# Substitutions in a minibinder against a CinA C-terminal domain-containing protein

The starting design was a helical minibinder of 63 residues that could not be placed with confidence anywhere on its target, a bacterial CinA C-terminal domain-containing protein. All structures and binding effects described here were predicted by computation, and none was measured.

Target sequence, possibly a single domain of the protein: MSETDFRSLCEKVFAHLAARDLRLVTVESCTGGMICAALTDIAGSSSVIEGGLVTYSNALKNSAAGVPEETLVRYGAVSEETAQAMAEGALCHAADASVAVSVTGIAGPDGGSADKPVGTVCFGLAIFPGKAISERHIFSGDRAAVRNATVRHALEMVLKV

Starting binder sequence: RDEFEEIVEEFLERISDPRLERPFRRHVERVMRYKRESGEMSVEEFLAILEELAEMYERHGRF

The predicted pose of the binder on its target:
Amino acid sequence: MSETDFRSLCEKVFAHLAARDLRLVTVESCTGGMICAALTDIAGSSSVIEGGLVTYSNALKNSAAGVPEETLVRYGAVSEETAQAMAEGALCHAADASVAVSVTGIAGPDGGSADKPVGTVCFGLAIFPGKAISERHIFSGDRAAVRNATVRHALEMVLKV
Amino acid sequence: RDEFEEIVEEFLERISDPRLERPFRRHVERVMRYKRESGEMSVEEFLAILEELAEMYERHGRF
């Protein structure tokens, strides 16, 4: 699935959320807003999509999404703990949202380490009532491939709510 | 007023941060609507969900 071909998946997400009377907020880092952009490309998406935060820096993760400084220091920006905190924080601030999906990762070509190689992306999903979950994946390919795989997986996670 | 509504009001008071008070109230209202409409959630399950929700907001409000 190409970057420009997320439409079918986004239409499924839209129908899924609408059927459940759920509204989605996104919290993105490595994808730079691509998830929210794909979702809002669907006509009528405002009935289901609350909006999105793009928290590219740690300072914005803290100030805009409410990620505790201790979480960022202890686990780093690319961690399941940070992804979960991003999703929970967005859900806490977005009065009309009932689901939040977050992504934070290392799209490359630089920034990887032995423990978190290039392609490492962590995901958060928060829903209320219910429980928050997190995932960690390592995607292959160049920067564009990692970003596109991240968008696809985030949308697939929302479909399982 | 019933005991259920009084308990909910006490939970609402736990979150006084002005940025979070309105979102928290909206989430509580959604859980209440779910409980009323489904008829399947016990009072104990409802209180457990409210406690988890309040804890999430309290963690977030500390930054």

Each mutant was made from, and compared with, the best design up to that point, called the parent sequence. All substitutions were in the binder.

## p.Arg19Asn

With p.Arg19Asn, in helix 2, the mutant ranked about the same as the starting design, which remained the parent sequence. A long, positive side chain became a short, neutral amide, but neither version had a reliable placement from which to read contacts.

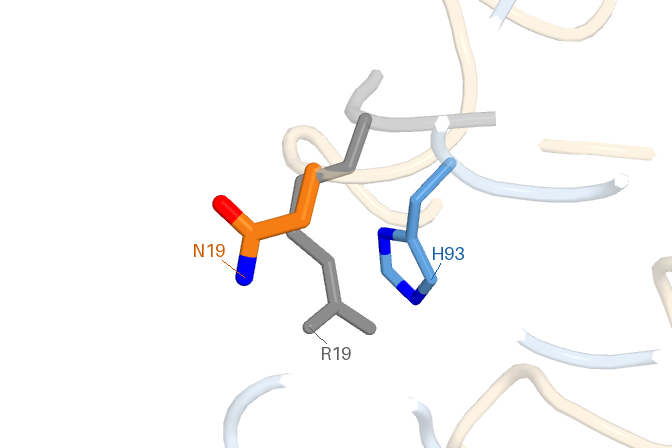
The p.Arg19Asn site near target His93, with the old side chain in gray, the new one in orange and the target in blue. Throughout, dashed lines are the polar contacts of just the one model drawn; the discussion ignores those that don't recur across predictions.

## p.Tyr57Phe

The helix 3 substitution p.Tyr57Phe ranked better and was carried forward. The binder now took up a defined position, with Phe57 against target Cys92. Phenylalanine is tyrosine without the hydroxyl, so this nonpolar spot may have suited a ring with no polar group to bury.

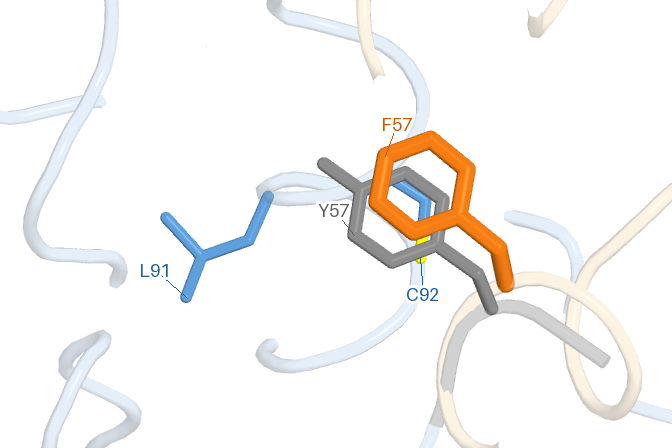
The p.Tyr57Phe site beside target Leu91 and Cys92.

## p.Pro23Ser

The mutant carrying p.Pro23Ser, in helix 2, ranked better and became the parent sequence. Pro23 had rested against target Ala95. Ser23 kept that contact and added a hydrogen bond to the backbone of target Cys92. The gain plausibly came from this bond, which proline cannot donate, and perhaps from a more regular helix.

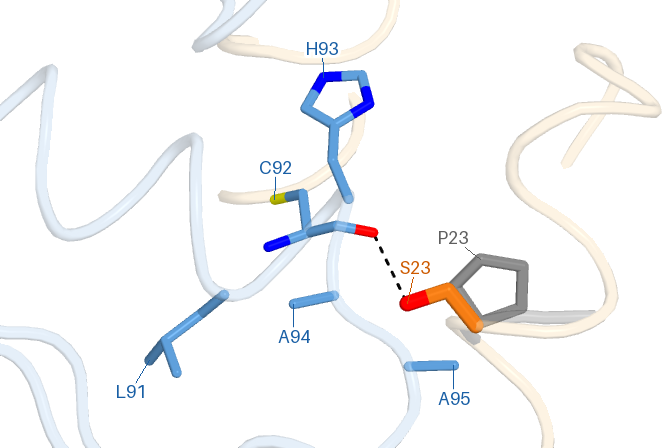
The p.Pro23Ser site with target residues Leu91 to Ala95.

## p.Arg26Ser and p.Phe57Trp

Together, p.Arg26Ser and p.Phe57Trp ranked worse and were dropped. In helix 2, Ser26 still touched target Ala95 and hydrogen-bonded to its backbone, but lacked arginine's salt bridge to target Asp96. The larger Trp57 reached target Leu91 as well as Cys92. Binder Leu20 and His27 gained contacts, while binder Arg30 lost its bond to the target Ala95 backbone. The missing charge pair may have outweighed the gains, although neither substitution was tested alone.

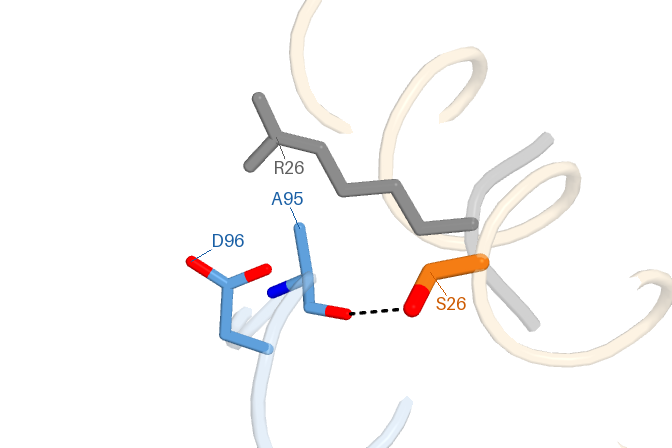
The p.Arg26Ser site next to target Ala95 and Asp96.

## p.Arg30Tyr and p.Met56Gln

Combining p.Arg30Tyr in helix 2 with p.Met56Gln in helix 3 gave a mutant that ranked worse. Arg30 had hydrogen-bonded to the backbone of target Ala95 and Ala97, whereas Tyr30 found no lasting partner. Met56 had lain against target Glu88 and Cys92; Gln56 met target Phe128 instead, and binder Val31, Ile49 and Glu52 lost contact with that ring. Either substitution could have been responsible, and neither was kept.

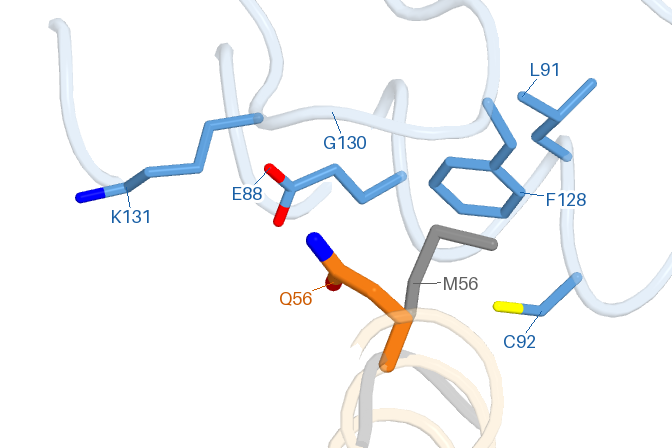
The p.Met56Gln site among target residues including Glu88, Cys92 and Phe128.

## p.Met56Arg

On its own, p.Met56Arg ranked about level with the parent sequence and was not adopted. Arg56 gave up methionine's contacts with target Glu88 and Cys92, touched target Phe128 and hydrogen-bonded to the backbone of target Ile127 and Gly130. The new polar bonds apparently did no more than offset the lost packing.

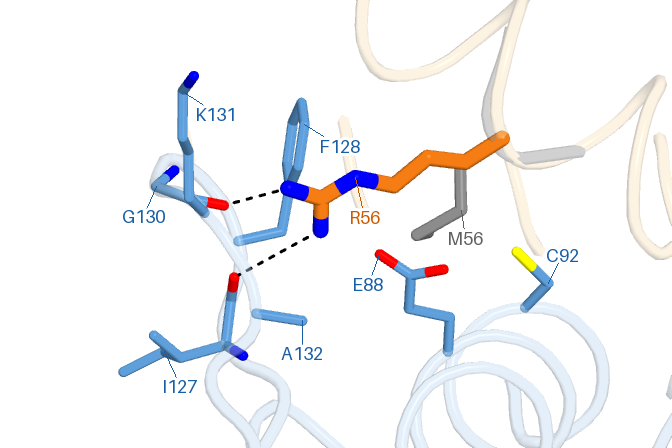
The p.Met56Arg site with target Glu88, Cys92, Ile127, Phe128 and Gly130.

## p.Arg1Met and p.Phe63Leu

The terminal substitutions p.Arg1Met and p.Phe63Leu left the ranking essentially unchanged, so the parent sequence stood. Position 1 had no stable contact in either form. Phe63 had touched target Ser63, Gly66 and His93, and Leu63 held none of these, suggesting that the tail's contacts contributed little.

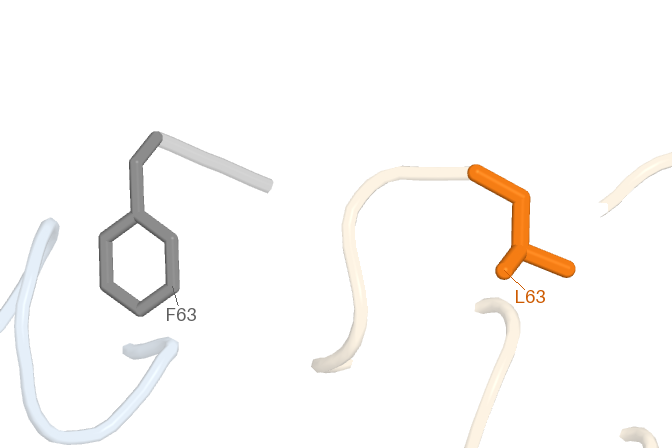
The p.Phe63Leu site, with the old binder superimposed on the new pose and no target residue near enough to draw.

## p.His27Tyr, p.Arg30Gln, p.Phe57Trp and p.Phe63Val

The mutant with p.His27Tyr, p.Arg30Gln, p.Phe57Trp and p.Phe63Val ranked far worse and was discarded. It could no longer be placed reliably on the target. In the parent sequence, His27 had hydrogen-bonded to the backbone of target Leu91, and Arg30 to that of Ala95 and Ala97, while both phenylalanines supplied packing. Replacing neighbouring backbone-binding residues may have unseated helix 2, but the four effects could not be separated.

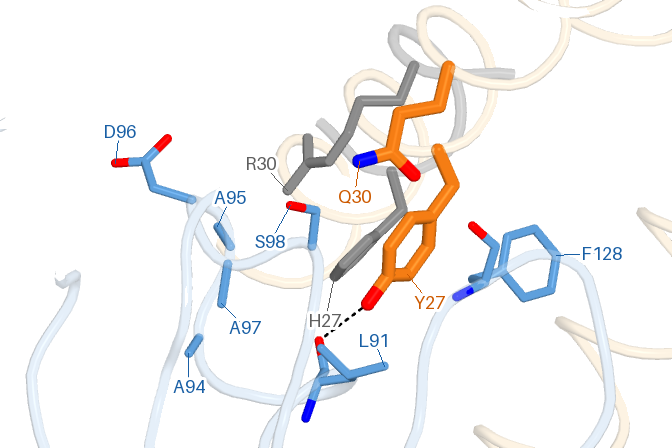
The p.His27Tyr and p.Arg30Gln sites facing target Leu91, Ala94 to Ser98 and Phe128.

## p.Arg30Ala and p.Arg36Glu

A worse ranking followed p.Arg30Ala and p.Arg36Glu, both in helix 2, and the pair was set aside. Alanine's methyl group could not replace arginine's hydrogen bonds to the target backbone or its contact with target Ser98. Position 36 had no persistent contact before or after, making Arg30 the likelier loss, although the more negative overall charge could also have mattered.

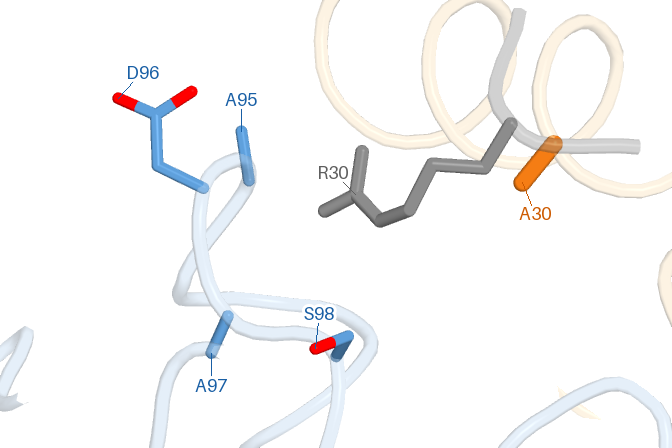
The p.Arg30Ala site opposite target residues Ala95 to Ser98.

## p.Ser23Asp and p.Arg26Asp

Introducing p.Ser23Asp and p.Arg26Asp made the design rank far worse, and the parent sequence was retained. Ser23 had bonded to the target Cys92 backbone and Arg26 had paired with target Asp96; the mutant had no dependable placement at all. Aspartates would be expected to repel Asp96 and to be poor partners for backbone carbonyl oxygens.

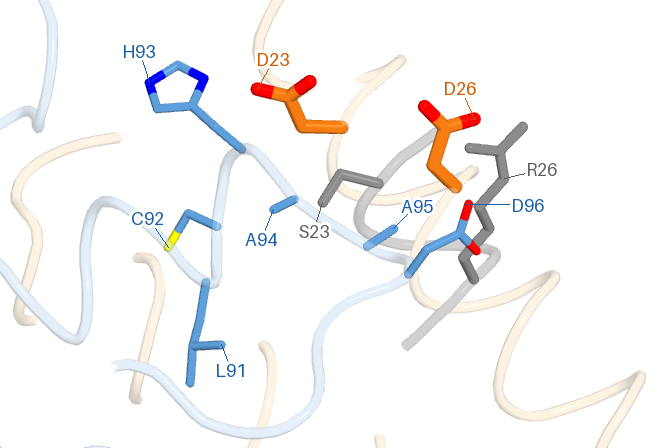
The p.Ser23Asp and p.Arg26Asp sites along target residues Leu91 to Asp96.

## p.His27Lys and p.Arg62Asn

With p.His27Lys and p.Arg62Asn, the mutant ranked better, and both entered the parent sequence. His27 had hydrogen-bonded only to target Leu91. Lys27 bonded to the backbone of target Leu91, Ala94, Ala95 and Ala97 and also lay against target Phe128. An ammonium group on a flexible chain suits a cluster of carbonyl oxygens.

Binder Arg30 lost its bond to target Ala95, and binder Glu52 left target Phe128. Because loop position 62 made no stable contact in either form, Lys27 was the probable, though unisolated, source of the gain.

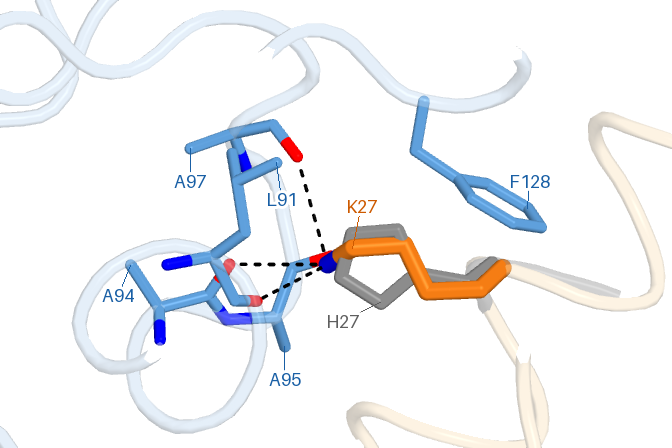
The p.His27Lys site amid target Leu91, Ala94, Ala95, Ala97 and Phe128.

## p.Arg22Gln, p.Lys27Met, p.Arg30Glu and p.Ile49Val

The combination of p.Arg22Gln, p.Lys27Met, p.Arg30Glu and p.Ile49Val ranked worse and was not kept. Gln22 lost a salt bridge to target Asp96. Met27 still touched target Phe128 but could not donate lysine's hydrogen bonds, and Glu30 disengaged from the target. Val49, in helix 3, preserved its contact with Phe128. New bonds from binder Ser23 and Arg26 to the target backbone seemingly failed to compensate for the positive groups removed from helix 2.

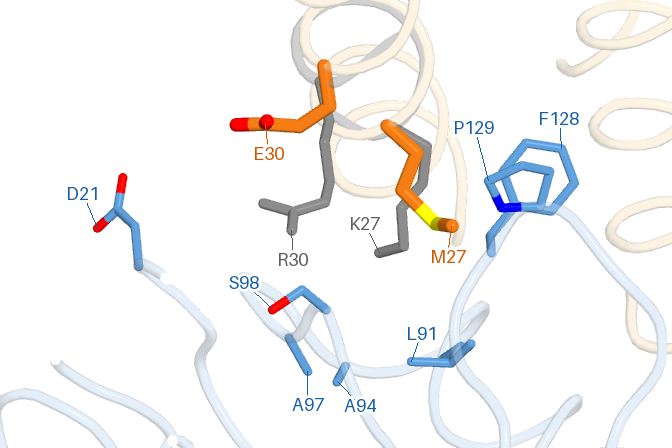
The p.Lys27Met and p.Arg30Glu sites with target residues including Asp21, Leu91, Ser98 and Phe128.

## p.Arg30Tyr and p.Arg59Gln

When p.Arg30Tyr was paired with p.Arg59Gln, the mutant ranked worse and the parent sequence stayed. Tyr30 nestled against target Leu22, Ser98 and Phe128 but lacked arginine's hydrogen bond to the Phe128 backbone. In helix 3, Gln59 only grazed target Gly66 and Pro68, whereas Arg59 had formed a salt bridge with target Glu88. The aromatic packing appeared insufficient to repay these polar losses.

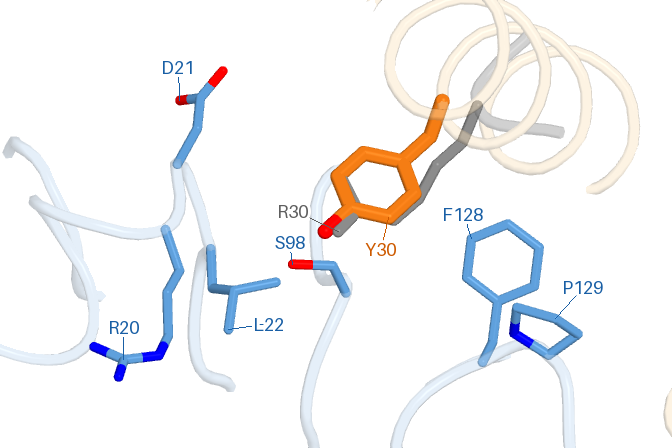
The p.Arg30Tyr site near target Arg20 to Leu22, Ser98, Phe128 and Pro129.

## p.Glu52Asp

The helix 3 substitution p.Glu52Asp ranked far worse and was rejected. Glu52 had no lasting contact, yet Asp52 touched target Phe128 to Gly130, hydrogen-bonded to the Gly130 backbone and formed a salt bridge with target Lys131.

The whole binder also shifted. Its Met56 left target Glu88, its Phe57 left target Cys92, and its Arg30 left target Ser98 and approached the like-charged target Arg23. The shorter side chain seemingly gained local contacts at the expense of the wider interface.

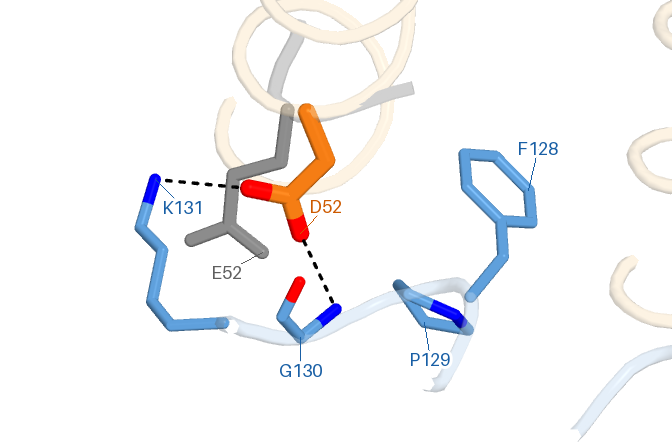
The p.Glu52Asp site beside target Phe128 to Lys131, with the old binder superimposed on the new pose.

## p.Leu53Ile and p.Arg59Glu

The mutant bearing p.Leu53Ile and p.Arg59Glu, both in helix 3, ranked worse and went no further. Ile53 touched target Phe128 as leucine had, although binder Ile49 lost that contact. Glu59 put a negative charge beside target Glu88 in place of a salt bridge. Repulsion was a plausible cause, but altered packing could not be excluded.

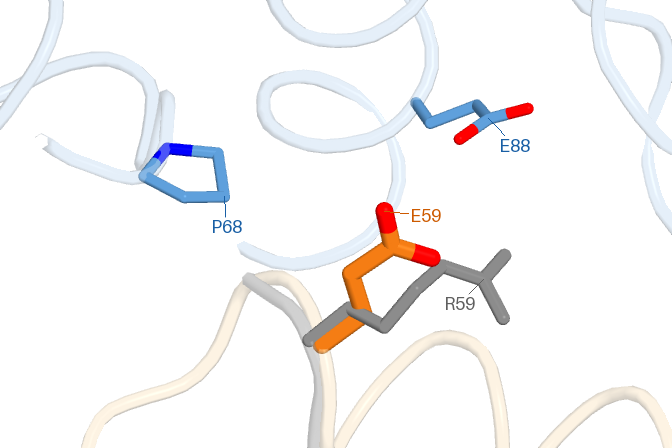
The p.Arg59Glu site next to target Pro68 and Glu88.

## p.Val31Leu and p.Ala54Trp

Adding p.Val31Leu in helix 2 and p.Ala54Trp in helix 3 made the design rank better, and both were carried forward. Leu31 lay against target Phe128, as valine had, and position 54 had no steady partner on the target in either form. The contacts did not explain the gain; leucine may have fitted the ring more closely or stabilized the helix.

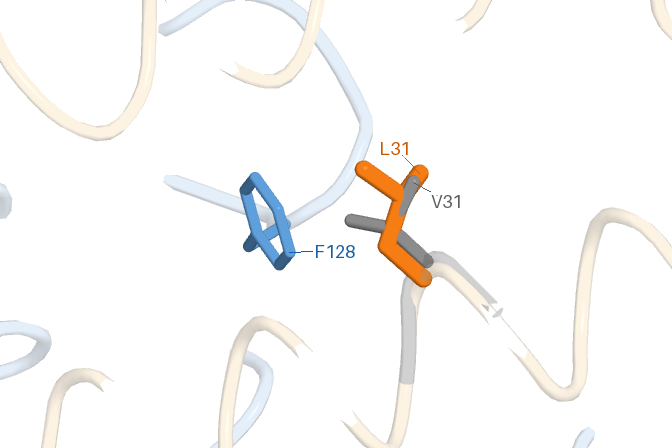
The p.Val31Leu site against target Phe128.

## p.Tyr34Leu, p.Phe46Leu, p.Met56Arg and p.Phe63Leu

Together, p.Tyr34Leu, p.Phe46Leu, p.Met56Arg and p.Phe63Leu ranked better, and all were kept. Leu34, in helix 2, maintained the contact with target Pro129, while positions 46 and 63 had no stable contact before or after. Arg56 again bonded to the backbone of target Ile127 and Gly130, but this time it also retained the packing against target Glu88 and Cys92 and formed a salt bridge with Glu88.

Binder Arg30 exchanged its bond to the target Phe128 backbone for a salt bridge with target Asp21, and binder Ile49 and His60 reached target Pro129 and Pro68, respectively. Since p.Met56Arg alone had been neutral, any benefit from it presumably depended on the surrounding sequence.

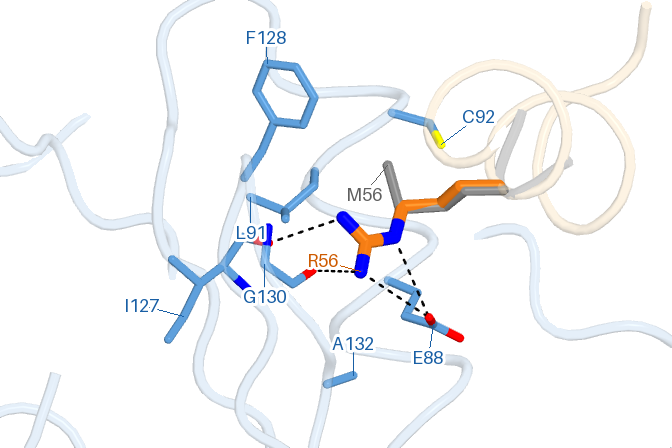
The p.Met56Arg site among target residues including Glu88, Cys92, Ile127 and Gly130.

## The final design and what the target favored

This last mutant was the best overall. It ranked far better than the starting design, and its interface was predicted with confidence.

Final binder sequence: RDEFEEIVEEFLERISDPRLERSFRRKVERLMRLKRESGEMSVEELLAILEELWERFERHGNL

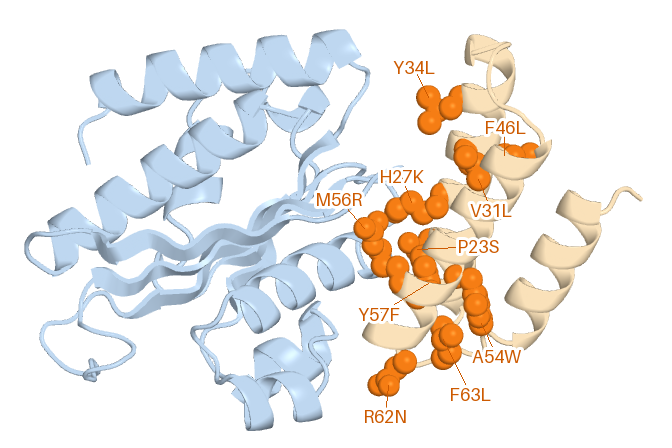
The final complex, with the target in pale blue, the binder in pale orange and side chains that differ from the start as orange spheres.

Along helix 2, the predictions favored hydrogen-bond donors and positive charge. Binder Ser23 and Lys27 engaged the target backbone between Leu91 and Ala97, while binder Arg26 and Arg30 paired with target Asp96 and Asp21, respectively. On helix 3, binder Arg56, Arg59 and His60 gathered around target Glu88, with His60 also bonding to the target Gly66 backbone.

The favored nonpolar contacts came from aliphatic side chains at binder positions 31, 34, 49 and 53, around target Phe128 and Pro129, and from Phe57 against target Cys92. Phe57 and Ser23 had the most direct support, since each improved the ranking alone.

The predictions disfavored mutants with acidic residues at binder positions 23, 26, 30 or 59, and every mutant lacking Arg30, although those substitutions always came with others. They also disfavored aspartate at position 52, whose new contacts came with a displaced binder.